A protein surface that mixes tyrosines, arginines and exposed backbone poses a chemical problem. Covering its rings and hydrocarbon can favor binding, but every polar group buried along with them loses water and needs a new partner. Here that surface belongs to a Cro/C1-type helix-turn-helix DNA-binding domain-containing protein from Deinococcus, and the binder is a helical miniprotein of 94 residues.

Target sequence: MTTGGGKYTARVTFRELLETRGLSAYRVATEGRGTVSRNAVYALARGEVDRVDLGTLGKLADVLERLTGDRVTVGDLLTLERTP

Starting binder: SEEERERKRIVRRARRRMLAVVENPNSSAKEVKRAFRKYRKTVREYGDPNLSARDMFHLLFDRVYMSIKDPKEQEKIANRFDKLSPFVLALIAQ

Predicted structure:
Amino acid sequence: MTTGGGKYTARVTFRELLETRGLSAYRVATEGRGTVSRNAVYALARGEVDRVDLGTLGKLADVLERLTGDRVTVGDLLTLERTP
Amino acid sequence: SEEERERKRIVRRARRRMLAVVENPNSSAKEVKRAFRKYRKTVREYGDPNLSARDMFHLLFDRVYMSIKDPKEQEKIANRFDKLSPFVLALIAQ
């Protein structure tokens, strides 16, 4: 039985998306030059960030759609994990 | 399996050798090209035979760049890889 007092954490899942799609962060950073910085792309690829600007997510999604041909959702880039 | 672990070890060792050549500022474009050809051969034989040379080189960069936390060292390695990328990929395409 789950309690009602579980704790949620948010996590960036960009690394998992890269691995699933067979993409390098290098390609994403190169394609996104001028709109998303290399440092931002690699910080997200490490996955140890506490914040992400909404504008950054949109620009990153644009880059990813150009590279893959697939629509990108927020669920591709972020998840909520619950611990009881 | 033990065979799968051995294949991964072989590829990892080859990757380490390749990175040593790239990170050495005295390595010539010819030396980097030769090292990358050996690395690509190893990946094709023991790893993923369908991975493109371009993606192999980009994944090398990802591994090194993500392991560096000092911004000055990150800039150095990024500049090194940017200088080598056209040489490596253009020369291998011949």

All structures and binding outcomes here are computer predictions, not measurements. Each mutant is compared with the parent sequence, the best design so far, and its changes carry forward only if it replaces that parent. Changes are always in the binder, and the target's residues are labelled as such. The starting binder has no reliable placement on the target, so its contacts are unknown.

## Mutant 1

Problem: Asp55Leu+Leu59Tyr+Asp62Val removes two acids from helix 3 and adds a ring. How does it compare with the parent sequence in affinity?

Solution: It is predicted to fall short. The added hydrophobic surface yields no dependable pose, so there are no contacts to explain why.

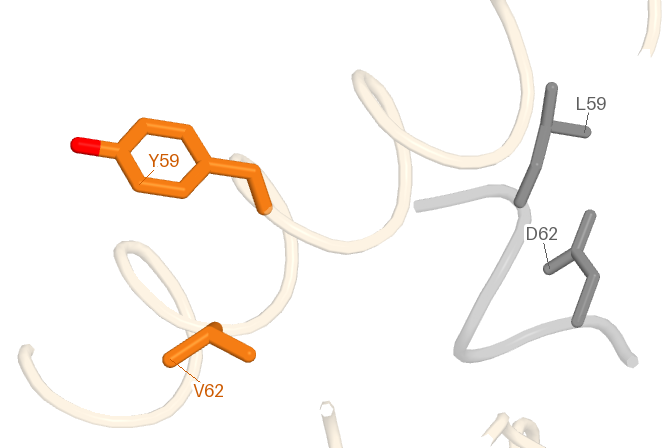
Asp62Val and Leu59Tyr, with old side chains gray and new ones orange; target residues, blue in these close-ups, are too distant to be drawn. Each close-up shows one of several predicted models, with close polar atoms joined by dashes; some don't hold up in repeat predictions, and the text doesn't count them.

## Mutant 2

Problem: Suppose Asp62Val+Tyr65Val puts two small, branched side chains on helix 3. What happens to binding?

Solution: Predicted binding decreases, and the binder remains unplaced. Valine is a poor helix former, which may contribute.

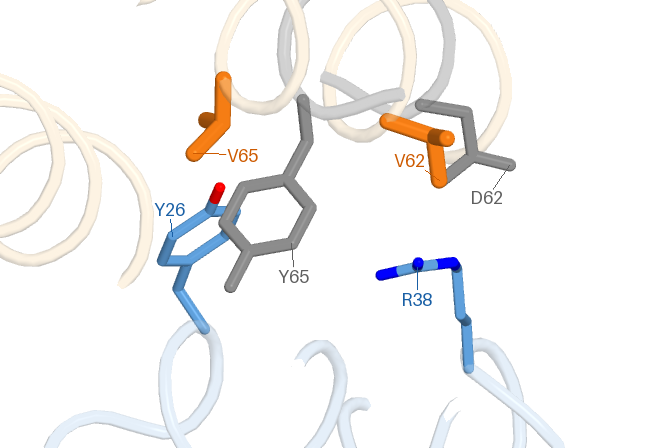
Asp62Val and Tyr65Val, with target Tyr26 and Arg38.

## Mutant 3

Problem: Gln74Phe+Ser85Asn gives helix 4 an aromatic ring and an amide. Is it an improvement or a regression?

Solution: A predicted regression. Neither new side chain can be assigned a partner on the target.

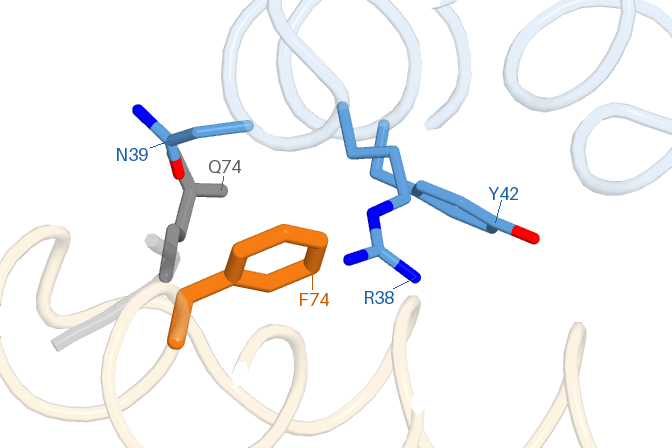
Gln74Phe, with target Arg38, Asn39 and Tyr42.

## Mutant 4

Problem: Leu59Ile+Asp62Glu shifts a branch point and lengthens an acid, both in helix 3. How does its affinity compare?

Solution: The model puts it below the parent sequence. These conservative changes leave the pose unresolved and the decline unexplained.

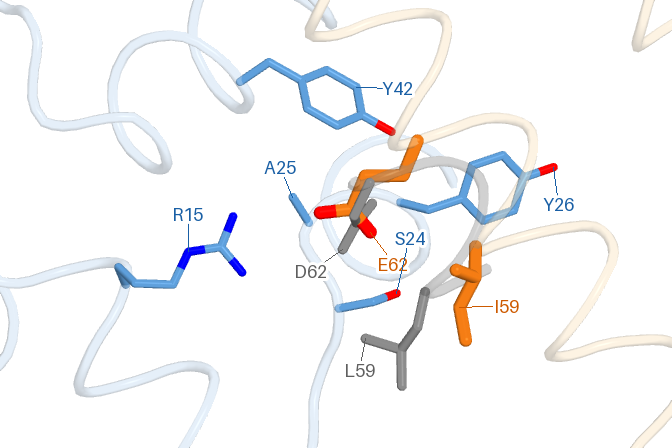
Asp62Glu and Leu59Ile, with target residues including Ser24, Ala25, Tyr26 and Tyr42.

## Mutant 5

Problem: Asp62Lys+Ile68Val reverses a charge in helix 3 and trims a residue in the following loop. What happens to binding?

Solution: Computed binding drops, with no trustworthy pose. Another positive charge may be unwelcome near the target's arginines.

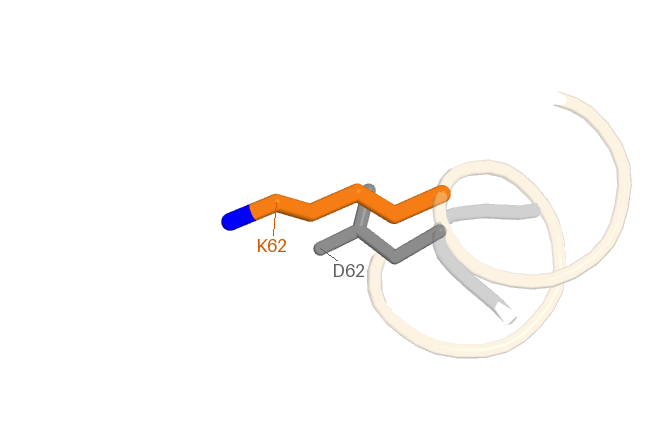
Asp62Lys, with no target residue near enough to draw.

## Mutant 6

Problem: Tyr39Phe+Tyr65Phe removes a hydroxyl from each of binder helices 2 and 3. Is that a step forward or back?

Solution: A step back, by prediction. With the binder still unplaced, it is unclear whether either hydroxyl serves the interface.

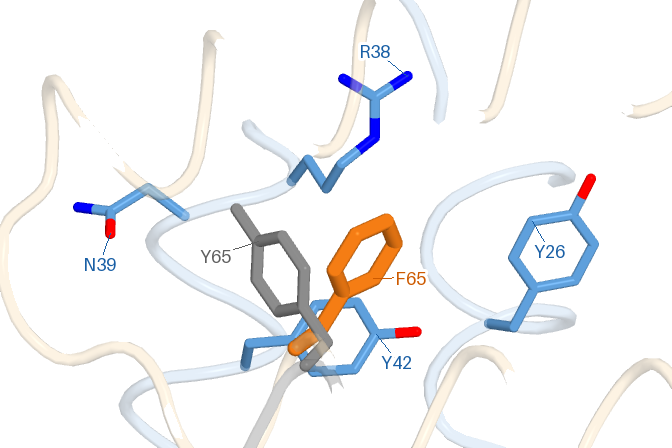
Tyr65Phe, with target Tyr26, Arg38, Asn39 and Tyr42.

## Mutant 7

Problem: His58Gly+Phe61Gly strips two rings from helix 3. How does it measure up against the parent sequence?

Solution: Its expected affinity is lower, and no clear pose emerges. Two nearby glycines could loosen the helix as well as remove packing surface.

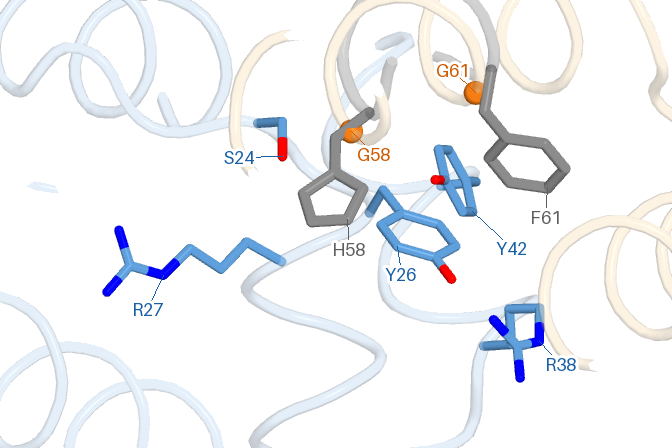
His58Gly and Phe61Gly, with target residues including Ser24, Tyr26 and Tyr42.

## Mutant 8

Problem: Phe61Leu+Asp62Gln makes a helix 3 ring aliphatic and its acidic neighbor neutral. What happens to binding?

Solution: Modelled binding weakens. The placement stays uncertain, leaving no contacts to interpret.

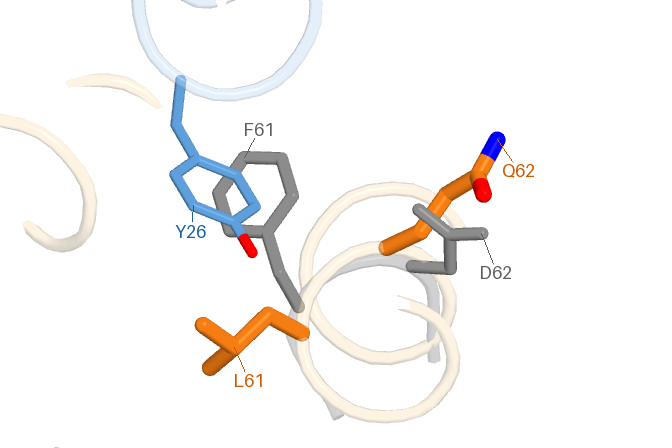
Asp62Gln and Phe61Leu, with target Tyr26.

## Mutant 9

Problem: Tyr65Gln+Met66Asp makes the end of helix 3 more polar. Is it an improvement or a regression?

Solution: A computed regression, again without a settled pose. Losing two side chains suited to burial is a possible cause.

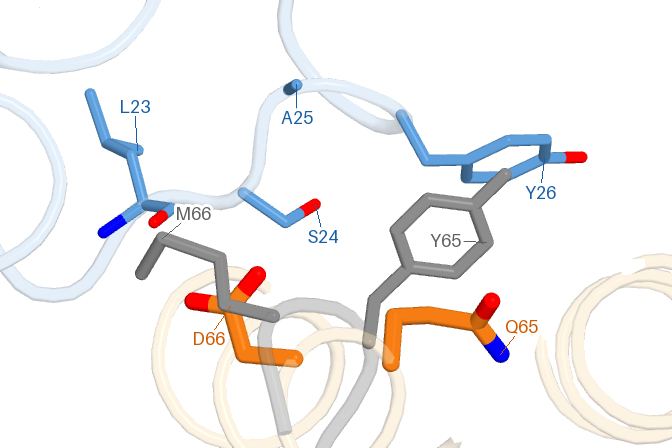
Tyr65Gln and Met66Asp, with target Leu23, Ser24, Ala25 and Tyr26.

## Mutant 10

Problem: Asp55Leu+Ser85Tyr replaces small polar residues in helices 3 and 4, neither with known contacts. How does its affinity compare?

Solution: It is predicted to outperform the parent sequence by a wide margin, and becomes the new parent. The binder now has a definite placement, with Leu55 resting on target Gly22 and Tyr85 grazing target Tyr26.

Glycine leaves room for a nonpolar side chain to approach the backbone, which probably suits leucine better than a hydrated aspartate. Neither change is tested alone, though, and Leu55 does not rescue mutant 1, where Leu59 and Asp62 are also replaced.

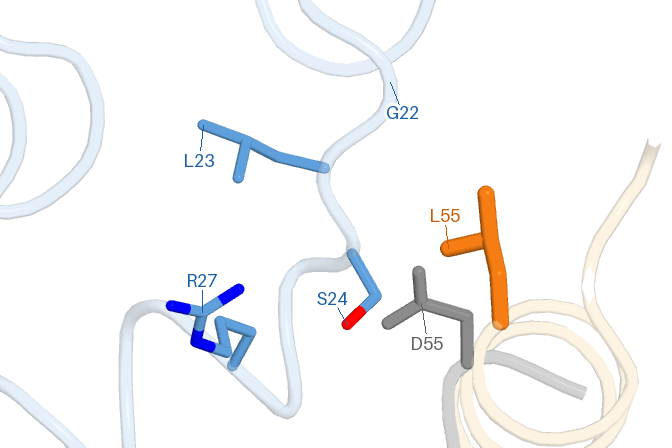
Asp55Leu, with target Gly22, Leu23, Ser24 and Arg27.

## Mutant 11

Problem: Leu55 covers target Gly22, Phe61 lies against target Tyr26 and Tyr42, and Tyr85 brushes target Tyr26. What does Leu55Lys+Phe61His+Tyr85Met do to binding?

Solution: Predicted binding falls sharply, and the defined pose is lost. Making two nonpolar contacts more polar while removing the tyrosine ring probably undermines packing, though the effects cannot be separated.

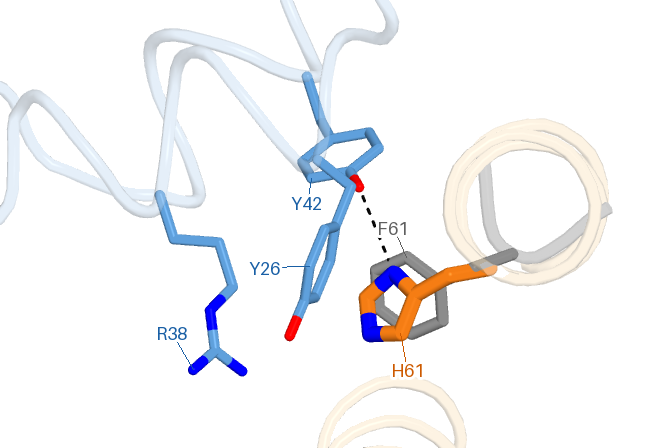
Phe61His, with target Tyr26, Arg38 and Tyr42.

## Mutant 12

Problem: Asp62 nestles against target Ser24, Ala25 and Tyr42, hydrogen-bonding to Tyr42 and the backbone of target Ala25 and Tyr26. Met66 contacts target Tyr42, Ala45 and Arg46, with a backbone hydrogen bond to the last. Gln74 skims target Asn39 and Arg46. Is Asp62Asn+Met66Tyr+Gln74Glu an improvement or a regression?

Solution: A large predicted regression, with no reliable pose. Asparagine exchanges one of aspartate's accepting oxygens for a donor, which could disrupt the hydrogen bonds. A rigid tyrosine may also fit poorly where flexible methionine lies.

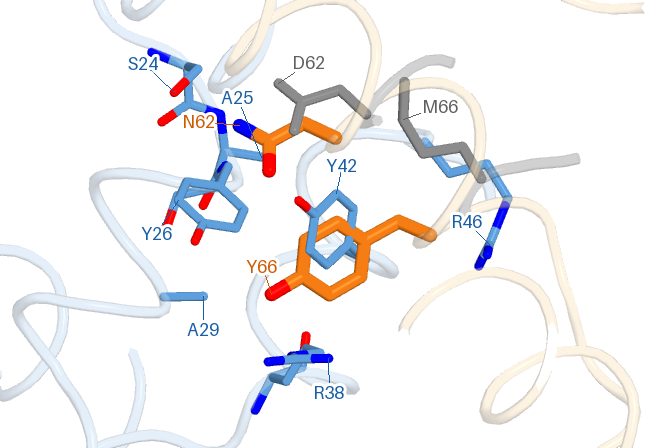
Asp62Asn and Met66Tyr on the parent's pose, with target residues including Ala25, Tyr26, Tyr42 and Arg46.

## Mutant 13

Problem: Neither Ala20 in helix 1 nor Arg54 in helix 3 touches the target consistently. How does Ala20Lys+Arg54Glu compare in affinity?

Solution: It closely matches the parent sequence in the model, and the parent stays. Both new residues also lack lasting contacts, which probably explains the tolerance. Binder His58 gains a hydrogen bond to target Ser24, to no evident benefit.

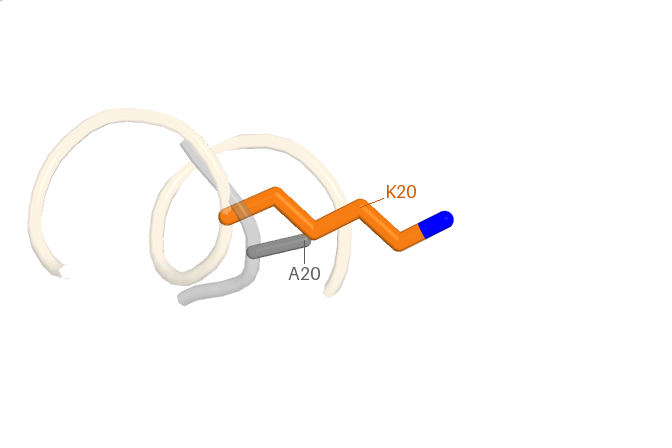
Ala20Lys, with no target residue close enough to show.

## Mutant 14

Problem: His58 leans on target Ser24 and Tyr26, while Ala78 in helix 4 just reaches target Arg38. What happens to binding with His58Asn+Ala78Asp?

Solution: Computed binding decreases greatly, and the placement becomes uncertain. An acid near arginine sounds attractive, but aspartate may be hard to accommodate in alanine's space. Asn58 could equally be responsible.

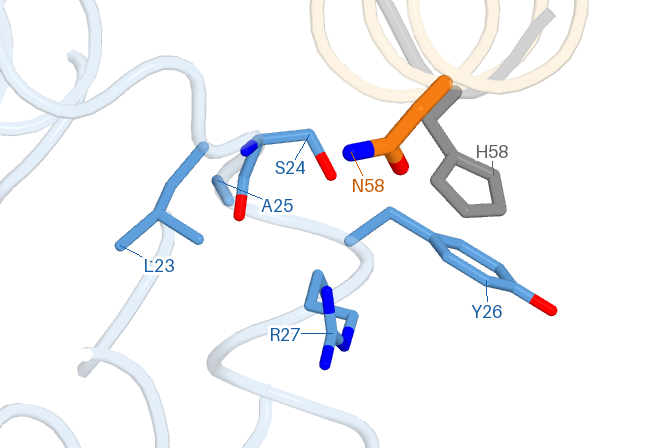
His58Asn on the parent's pose, with target residues including Ser24, Tyr26 and Arg27.

## Mutant 15

Problem: Asp62 bonds to the target's backbone and Tyr42, and Ala78 lightly touches target Arg38. Is Asp62Asn+Ala78Leu a gain or a loss?

Solution: A heavy predicted loss, with no dependable pose. Both mutants carrying Asn62 fare badly, suggesting that the carboxylate matters. Both that enlarge Ala78 do too, so crowding is another explanation.

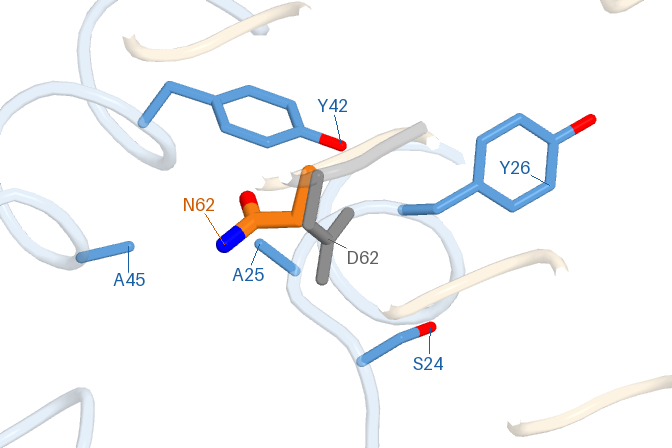
Asp62Asn on the parent's pose, with target Ser24, Ala25, Tyr26, Tyr42 and Ala45.

## Mutant 16

Problem: Leu59 sits against target Ser24, Met66 spans target Tyr42, Ala45 and Arg46, and loop residue Ile68 grazes that arginine. How does Leu59Lys+Met66Ala+Ile68Gly compare in affinity?

Solution: It is expected to fall far short, and it no longer docks clearly. The changes shorten two nonpolar side chains and charge a third, plausibly weakening contacts at both ends of the patch.

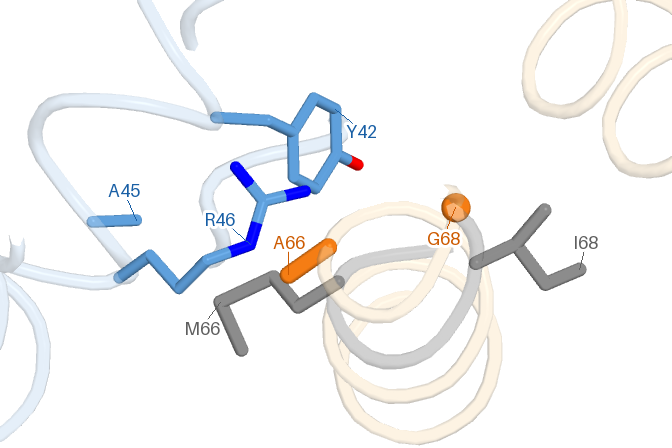
Met66Ala and Ile68Gly on the parent's pose, with target Tyr42, Ala45 and Arg46.

## Mutant 17

Problem: Leu59 contacts target Ser24, and Asp82 in helix 4 makes only slight contact with target Tyr26. What does Leu59Val+Asp82Gly do to binding?

Solution: Modelled binding drops steeply, leaving the pose in doubt. Valine may be too short to reach the serine, while glycine removes an acid and may destabilize helix 4.

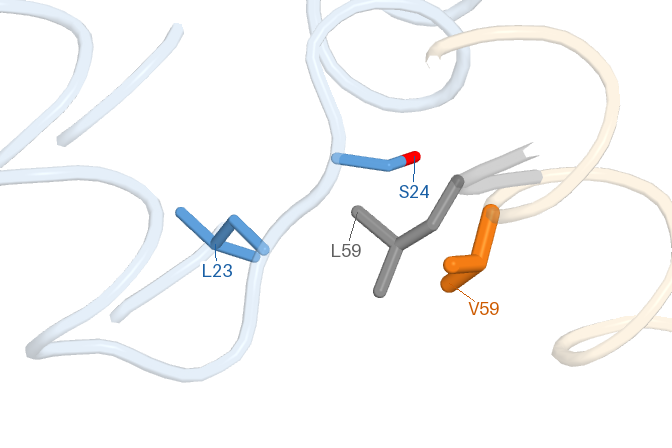
Leu59Val, with target Leu23 and Ser24.

## Mutant 18

Problem: His58 rests on target Ser24 and Tyr26, while Lys8 in helix 1 and Val88 in helix 4 have no stable target contacts. Is Lys8Arg+His58Gly+Val88Ile an improvement or a regression?

Solution: A large predicted improvement, and it becomes the parent sequence. Gly58 only skims the two target residues, and Arg8 and Ile88 make no steady contact. Binder Arg54 now forms a salt bridge with target Glu31 and packs against target Arg27, despite their like charges. Meanwhile Asp62 stops packing against target Ser24, and two hydrogen bonds disappear: Tyr65 to target Asn39, and the backbone bond between Met66 and target Arg46.

Removing the histidine ring may let helix 3 settle differently, but no mutant isolates that change. Gly58 also appears in the weaker mutant 7, which lacks Phe61, Leu55 and Tyr85, so any benefit probably depends on its surroundings.

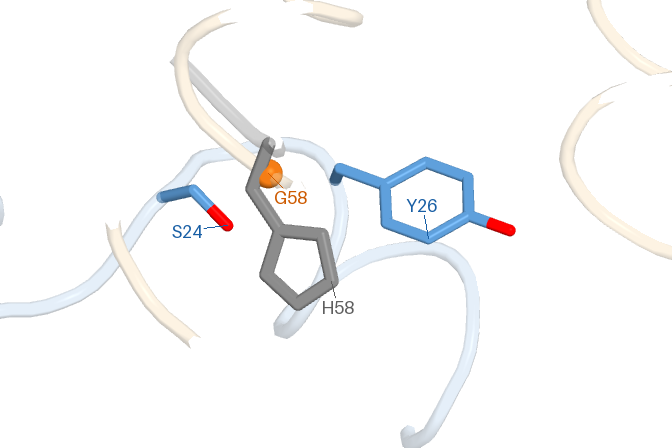
His58Gly, with target Ser24 and Tyr26.

## What the target wants

The best design is mutant 18, which carries Lys8Arg+Asp55Leu+His58Gly+Ser85Tyr+Val88Ile. It has a confidently modelled interface and is predicted to bind far better than the starting binder.

Final sequence: SEEERERRRIVRRARRRMLAVVENPNSSAKEVKRAFRKYRKTVREYGDPNLSARLMFGLLFDRVYMSIKDPKEQEKIANRFDKLYPFILALIAQ

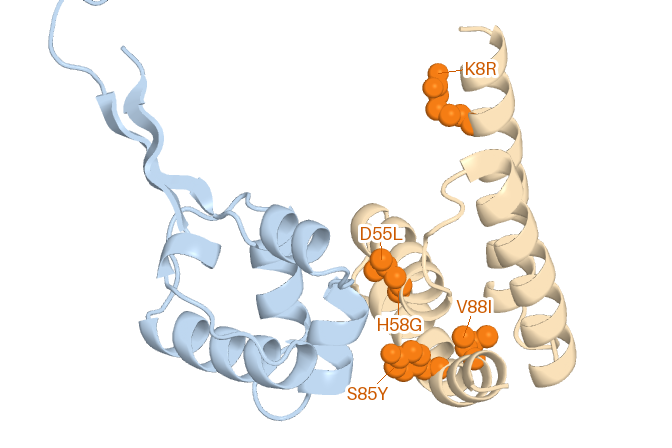
The final complex, with the target pale blue, the binder pale orange and side chains that differ from the start as orange spheres.

The predictions favor an interface built from helices 3 and 4 around the target's tyrosines. Binder Phe57, Phe61 and Tyr85 pack against target Tyr26, as does Phe81, while Phe61, Tyr65 and Met66 cover target Tyr42. Leucines at binder positions 55 and 59 supply nonpolar contact along the target's Gly22–Ser24 loop, with glycine accommodated at 58.

The favored polar groups have specific partners. Asp62 offers a short carboxylate to target Tyr42 and the backbone of target Ala25 and Tyr26. Asp82 hydrogen-bonds to target Tyr26 and pairs with target Arg38, against which Tyr65 and the small Ala78 also pack. Target Glu31 takes a salt bridge from Arg54 and a hydrogen bond from Tyr85.

The predictions argue against neutralizing Asp62, enlarging Ala78, removing Asp82, or making the packing residues at 55, 59, 61 and 66 shorter or more polar. Each warning comes from combined changes, so the evidence is firmer for preserving this arrangement as a whole than for any single residue in it.